The binder covers a mostly helical face of the acyl carrier protein from Spartinivicinus, where hydrophobic side chains lie among polar and charged residues and adjoining loops complete the surface. All structures here are computed, and every effect on binding is a judgement drawn from a prediction model's assessment of the interface, not a measurement.

The target sequence is: MIVDQVVIDQNIIKQKIKSYICSLRDIGGIKLDDDLPLLKLNILDSISLFELIAYLQQEFGMLIPMESIKPENFHSISAICHMVQDYLEQ

The starting design, a helical minibinder of 88 residues, is: SIEELIAELLEDAIKRSPNPREAFKKVLRGFILFLRIQRKLAGELGEEAEELFEKVLKIFRKVMKKNVDNWEEYFEEFKKEFKKELNQ

Predicted complex (target, then binder):
Amino acid sequence: MIVDQVVIDQNIIKQKIKSYICSLRDIGGIKLDDDLPLLKLNILDSISLFELIAYLQQEFGMLIPMESIKPENFHSISAICHMVQDYLEQ
Amino acid sequence: SIEELIAELLEDAIKRSPNPREAFKKVLRGFILFLRIQRKLAGELGEEAEELFEKVLKIFRKVMKKNVDNWEEYFEEFKKEFKKELNQ
């Protein structure tokens, strides 16, 4: 099986995350780069963070354990994507 | 840890809000949303949820004491609301 399709899945995960964040709030002219610091810029705040967690669990059929809800996993789109991929590959 | 995340969210919300009580309500609402969703997907929260509840209360109390005059009355009201929402 060609591994190239797994790389496309990463981009799909990132696009779903970006699209959902944009649906939650108007981010103006801020570009949602993969490494944009979502927590420090308050793009993810107390309500939108937990709305994103709910979205991820429903969209990807996963349960995010409480121990995984920490700044290291949610500081950027890349961090969130990595966390999602880790759970999907289990 | 989730404690570290909640503390960060509270400090940021207080910085950005002219009213600290509104900041606490915003963070509470977000956390209650999280607990309701976890309960829906994972079933009833157990001993782990009680530990988390107590840890979160300690963080809220500490931050309220630093930022709210008459914090003791506000914290007791907040604690009642939190327990009510957690037990639904």

Each variant is made by mutating the template, meaning the best binder so far. The first template is the starting design, which cannot be placed on the target with confidence.

Mutating K to R at position 26, in the binder's second helix, leaves predicted binding about the same. The exchange preserves the positive charge, and the binding mode remains uncertain.

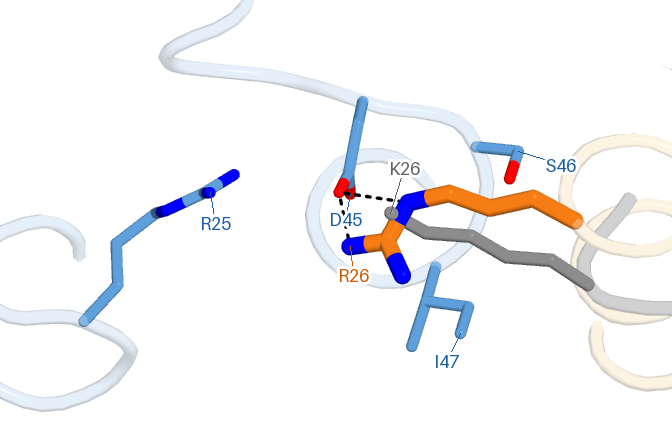
K to R at position 26, with the old side chain in gray, the new one in orange, and target residues R25, D45, S46 and I47 in blue. Throughout, dashed lines are the polar contacts of just the one model drawn; the text follows the consensus of the predictions, so the two can differ.

With F to E at position 34, in the same helix, predicted binding is weaker. Neither design has dependable contacts, but trading an aromatic ring for a carboxylate may remove hydrophobic surface useful for association.

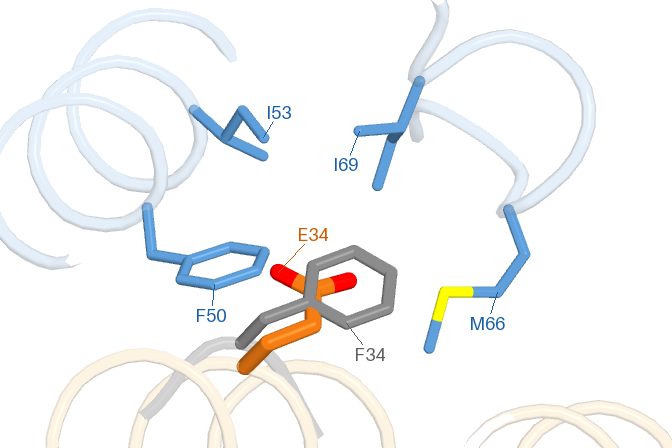
F to E at position 34, shown with target residues F50, I53, M66 and I69.

Pairing R to L at position 16, in the first helix, with F to S at position 34 also weakens predicted binding. The placement is again unresolved. Loss of the phenylalanine is a plausible shared cause, although this variant does not isolate it.

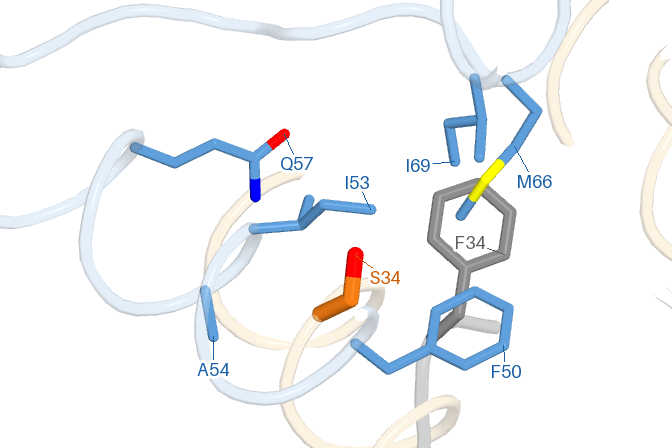
F to S at position 34, with target residues including F50, I53, Q57 and M66.

A variant carrying L to V at position 5 and Q to W at position 38 is predicted to bind more weakly. It shortens a side chain in the first helix and adds bulk to the second, but no reliable contacts show which matters.

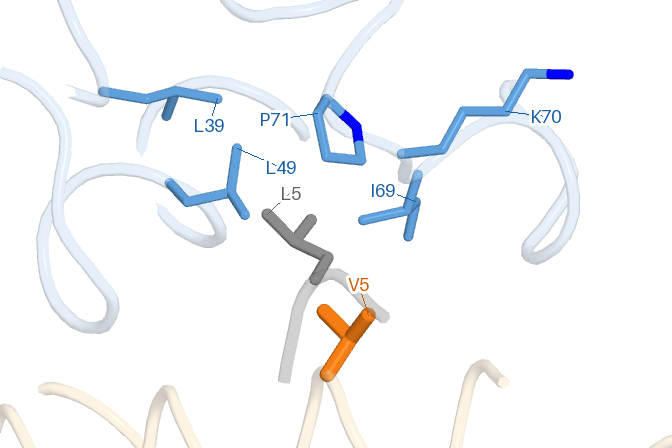
L to V at position 5, beside target residues L39, L49, I69, K70 and P71.

Predicted binding is essentially unchanged by E to D at position 8. This first-helix side chain becomes shorter while staying acidic, and the complex is still poorly defined.

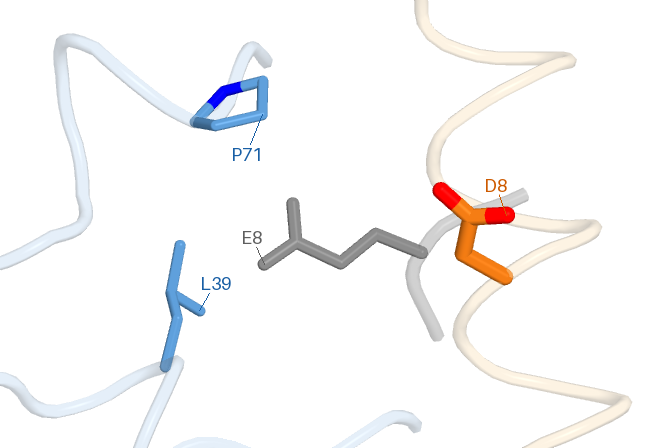
E to D at position 8, with target residues L39 and P71.

The mutation A to V at position 42, in the second helix, makes little difference to predicted binding. The variant can be positioned on the target, with its valine against the target's L63, but this brings no clear advantage and the starting design remains the template.

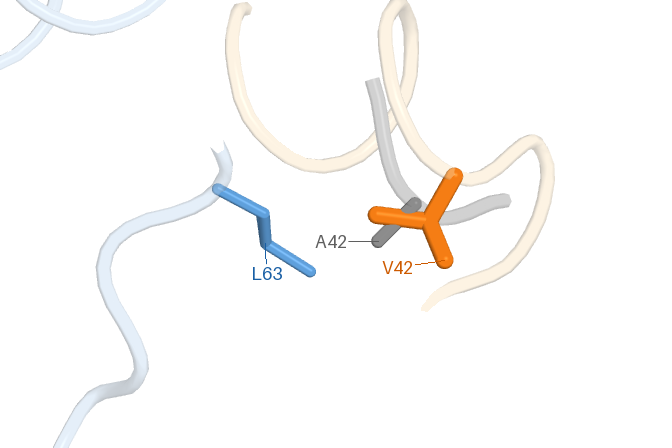
A to V at position 42, next to target residue L63.

With D to N at position 12, predicted binding is far stronger. Where the template had no settled placement, N12 in the first helix now forms a hydrogen bond to the backbone of the target's L39. Asparagine is close to aspartate in size, but it is neutral and can donate a hydrogen bond, which probably suits an approach to a backbone carbonyl. This variant becomes the template.

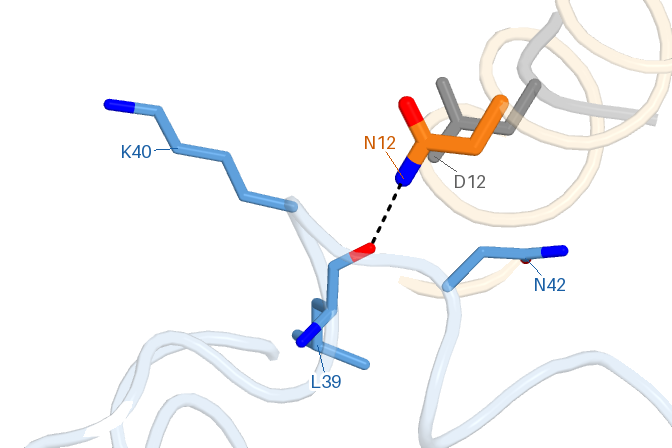
D to N at position 12, with target residues L39, K40 and N42.

Combining L to H at position 5 with F to W at position 31 makes predicted binding much weaker. In the template, L5 nestles among the target's L39, L49, I69, K70 and P71, while F31 in the second helix only grazes the target's F50. The variant loses its defined placement. A polar histidine may fit poorly in that largely hydrophobic site, or tryptophan may be too bulky; the two effects cannot be separated.

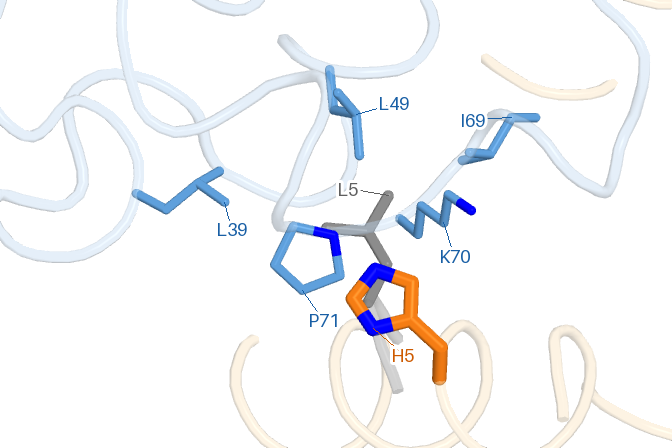
L to H at position 5, among target residues L39, L49, I69, K70 and P71.

Together, K to Y at position 26 and A to L at position 49 strengthen predicted binding. K26 forms a salt bridge with the target's D45, makes a backbone hydrogen bond with S46 and rests on I47. Y26 instead hydrogen bonds to D45 and lies against all three, so its ring may add packing while its hydroxyl preserves a polar link. In the third helix, the binder's L49 lightly brushes the target's M66, whereas alanine had no consistent contact. The binder's V27 also gains a backbone hydrogen bond with the target's S46, and the binder's L41 meets the target's L63. Neither mutation can be credited alone, and both enter the template.

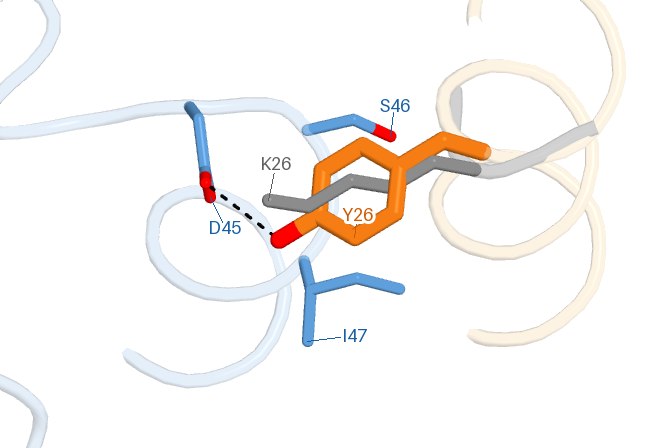
K to Y at position 26, with target residues D45, S46 and I47.

Changing I to N at position 2 gives weaker predicted binding. I2 lies against the target's I69, and their backbones share a hydrogen bond. Asparagine instead contacts the target's M66 and bonds to its backbone. The binder's L33 gains contact with the target's F50, but its E8 and V27 lose their links to the target's L39 and S46, respectively. The isoleucine may therefore help hold the first helix in register.

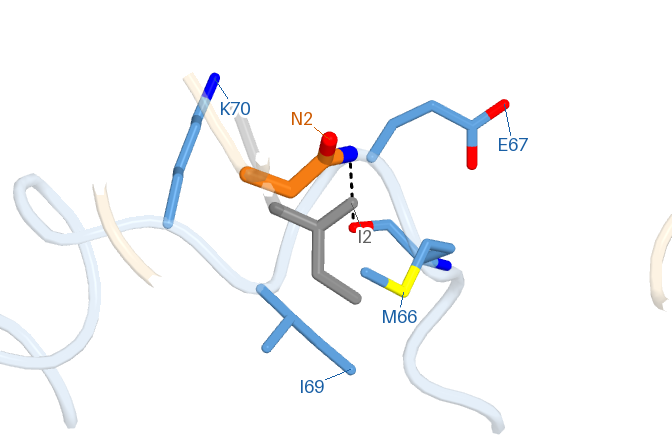
I to N at position 2, near target residues M66, E67, I69 and K70.

For L to Y at position 9, predicted binding is far weaker. The leucine reaches from the first helix to the target's D45, S46 and L49, and with tyrosine the binder has no reliable position. The longer, rigid side chain probably does not fit this space.

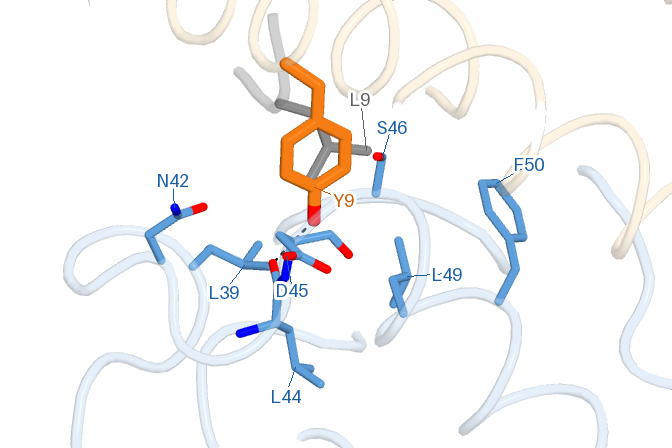
L to Y at position 9, with target residues including D45, S46, L49 and F50.

Introducing L to V at position 5 alongside E to K at position 8 greatly weakens predicted binding. Both original residues touch the target's L39, with L5 also filling the site beside it, and the variant's placement is uncertain. Valine's shorter reach and lower helix propensity could be responsible, as could the reversed charge.

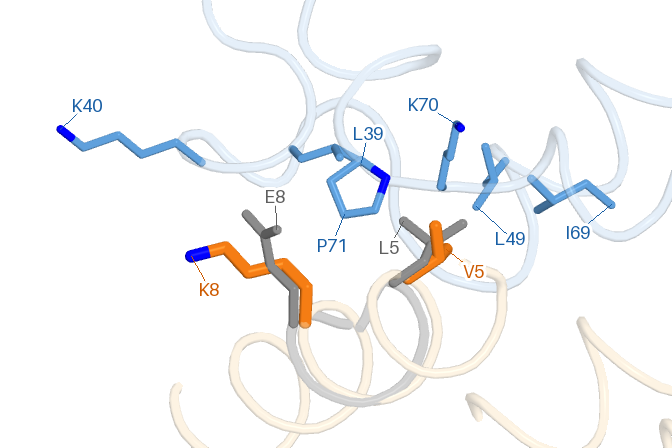
L to V at position 5 and E to K at position 8, with target residues including L39, K40, I69 and P71.

The variant with R to W at position 29 is predicted to bind much more weakly. R29, in the second helix, makes only glancing contact with the target's I47, yet replacing it leaves the complex ill defined. So slight a contact does not explain the effect, although the indole might crowd the interface.

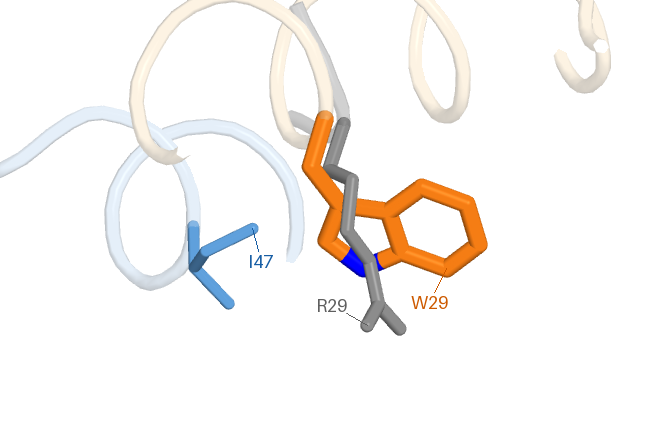
R to W at position 29, beside target residue I47.

Mutating E to H at position 44 has no appreciable effect on predicted binding. Neither side chain in this binder loop engages the target consistently, and the template is retained.

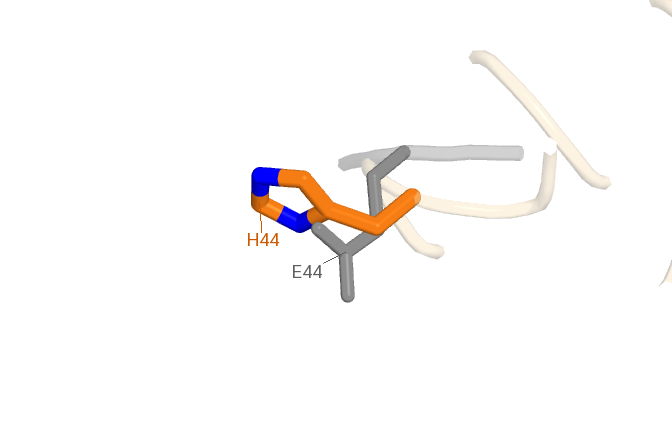
E to H at position 44, with no target residue close enough to draw.

After L to Q at position 9, predicted binding is much weaker. The leucine's packing against the target's D45, S46 and L49 again gives way to an unresolved complex. Since a flexible polar residue fares as poorly as a large aromatic one, the site appears to select for both hydrophobicity and shape.

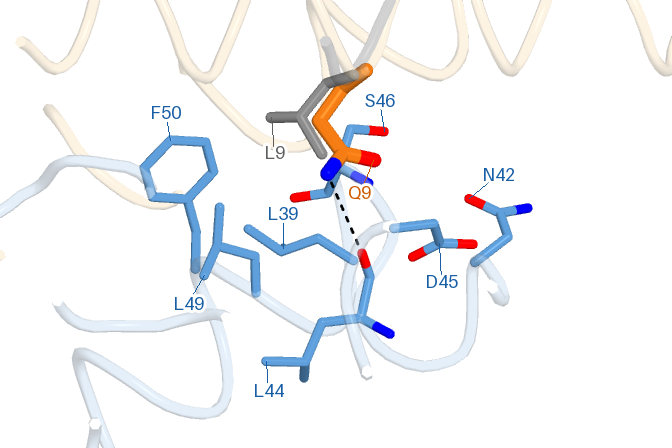
L to Q at position 9, with target residues including L44, D45, S46 and L49.

Predicted binding holds roughly steady with R to A at position 16. The arginine's contact with the target's N42 dwindles to a light touch, and the binder's L41 loses contact with the target's Q57. These interactions seem to contribute little, and the mutation is not carried forward.

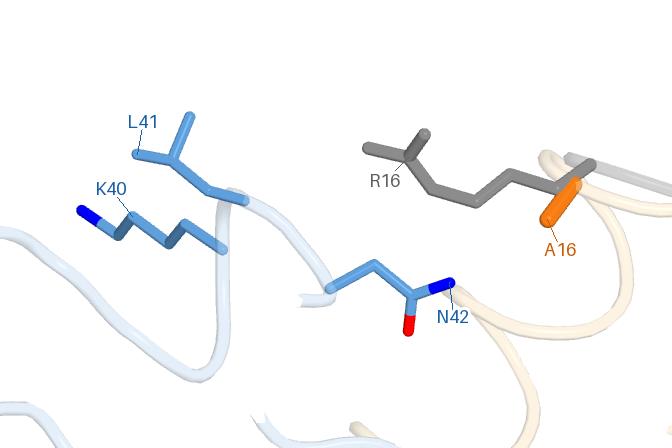
R to A at position 16, with target residues K40, L41 and N42.

The mutation L to A at position 52, in the third helix, yields stronger predicted binding. Both side chains contact the target's M66, but with alanine the binder's I2 also reaches that methionine, and its L33 meets the target's F50 and E51. The smaller residue may let the helices settle more closely onto the surface. This variant is the new template.

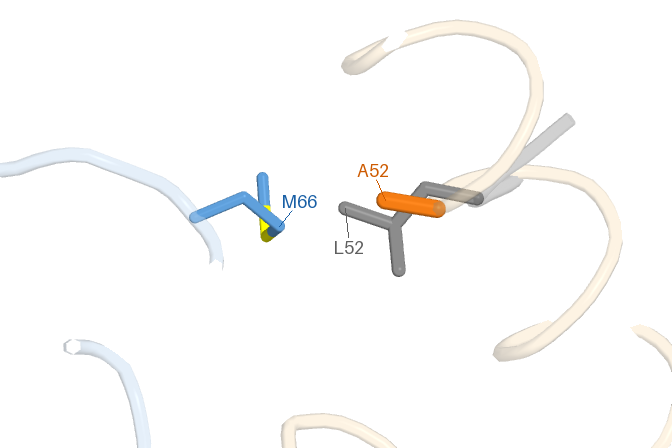
L to A at position 52, next to target residue M66.

With K to G at position 58, also in the third helix, predicted binding is stronger. Neither residue has a persistent partner on the target. Elsewhere, the binder's Y26, L33 and I37 lose packing against the target's S46, E51 and A54, respectively. The contacts do not account for the gain, and glycine usually destabilizes helices, so the mutation is kept without an evident mechanism.

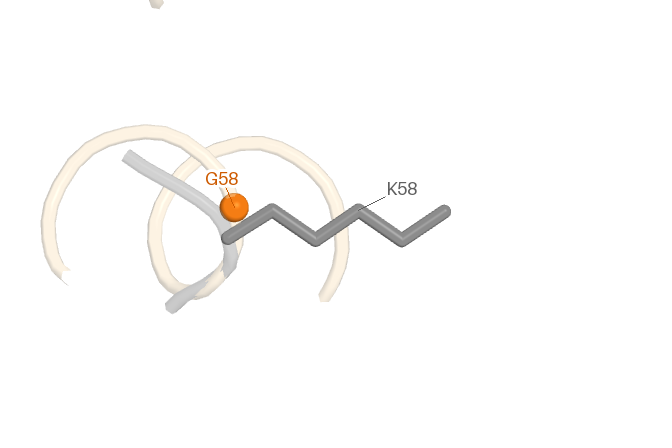
K to G at position 58, with no target residue near enough to show.

This variant is the best overall, with far stronger predicted binding than the starting design and a confidently modelled interface. It carries N12, Y26, L49, A52 and G58, and its sequence is: SIEELIAELLENAIKRSPNPREAFKYVLRGFILFLRIQRKLAGELGEELEEAFEKVLGIFRKVMKKNVDNWEEYFEEFKKEFKKELNQ

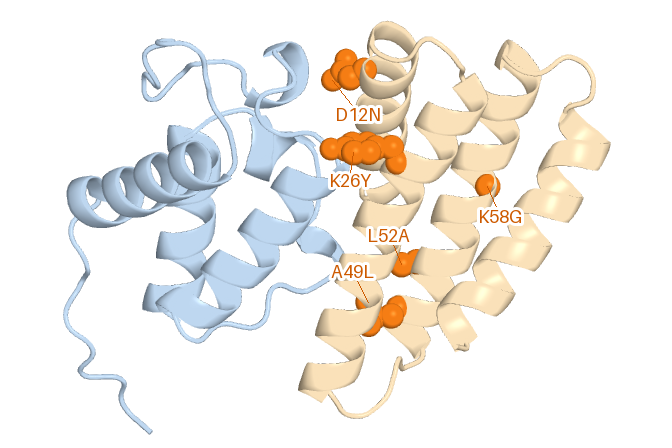
The final complex, with the target in pale blue, the binder in pale orange, and side chains that differ from the start as orange spheres.

Against this target, the predictions favor a first helix with aliphatic side chains at positions 2, 5 and 9, covering the target's L39, L49 and I69, and a neutral amide at position 12 to bond with the backbone of L39. In the second helix, the binder's F31 and F34 meet the target's F50, while Y26, V27 and Q38 make hydrogen bonds with the target's D45, S46 and Q57, respectively. Beside the target's M66, a small residue is preferred at position 52; leucine at position 49 is supported only together with tyrosine at position 26. The predictions disfavor aspartate at position 12, polar replacements at positions 2, 9 and 34, and large aromatics at positions 9 and 29. They also suggest keeping leucine at position 5, although it is only ever changed alongside another mutation.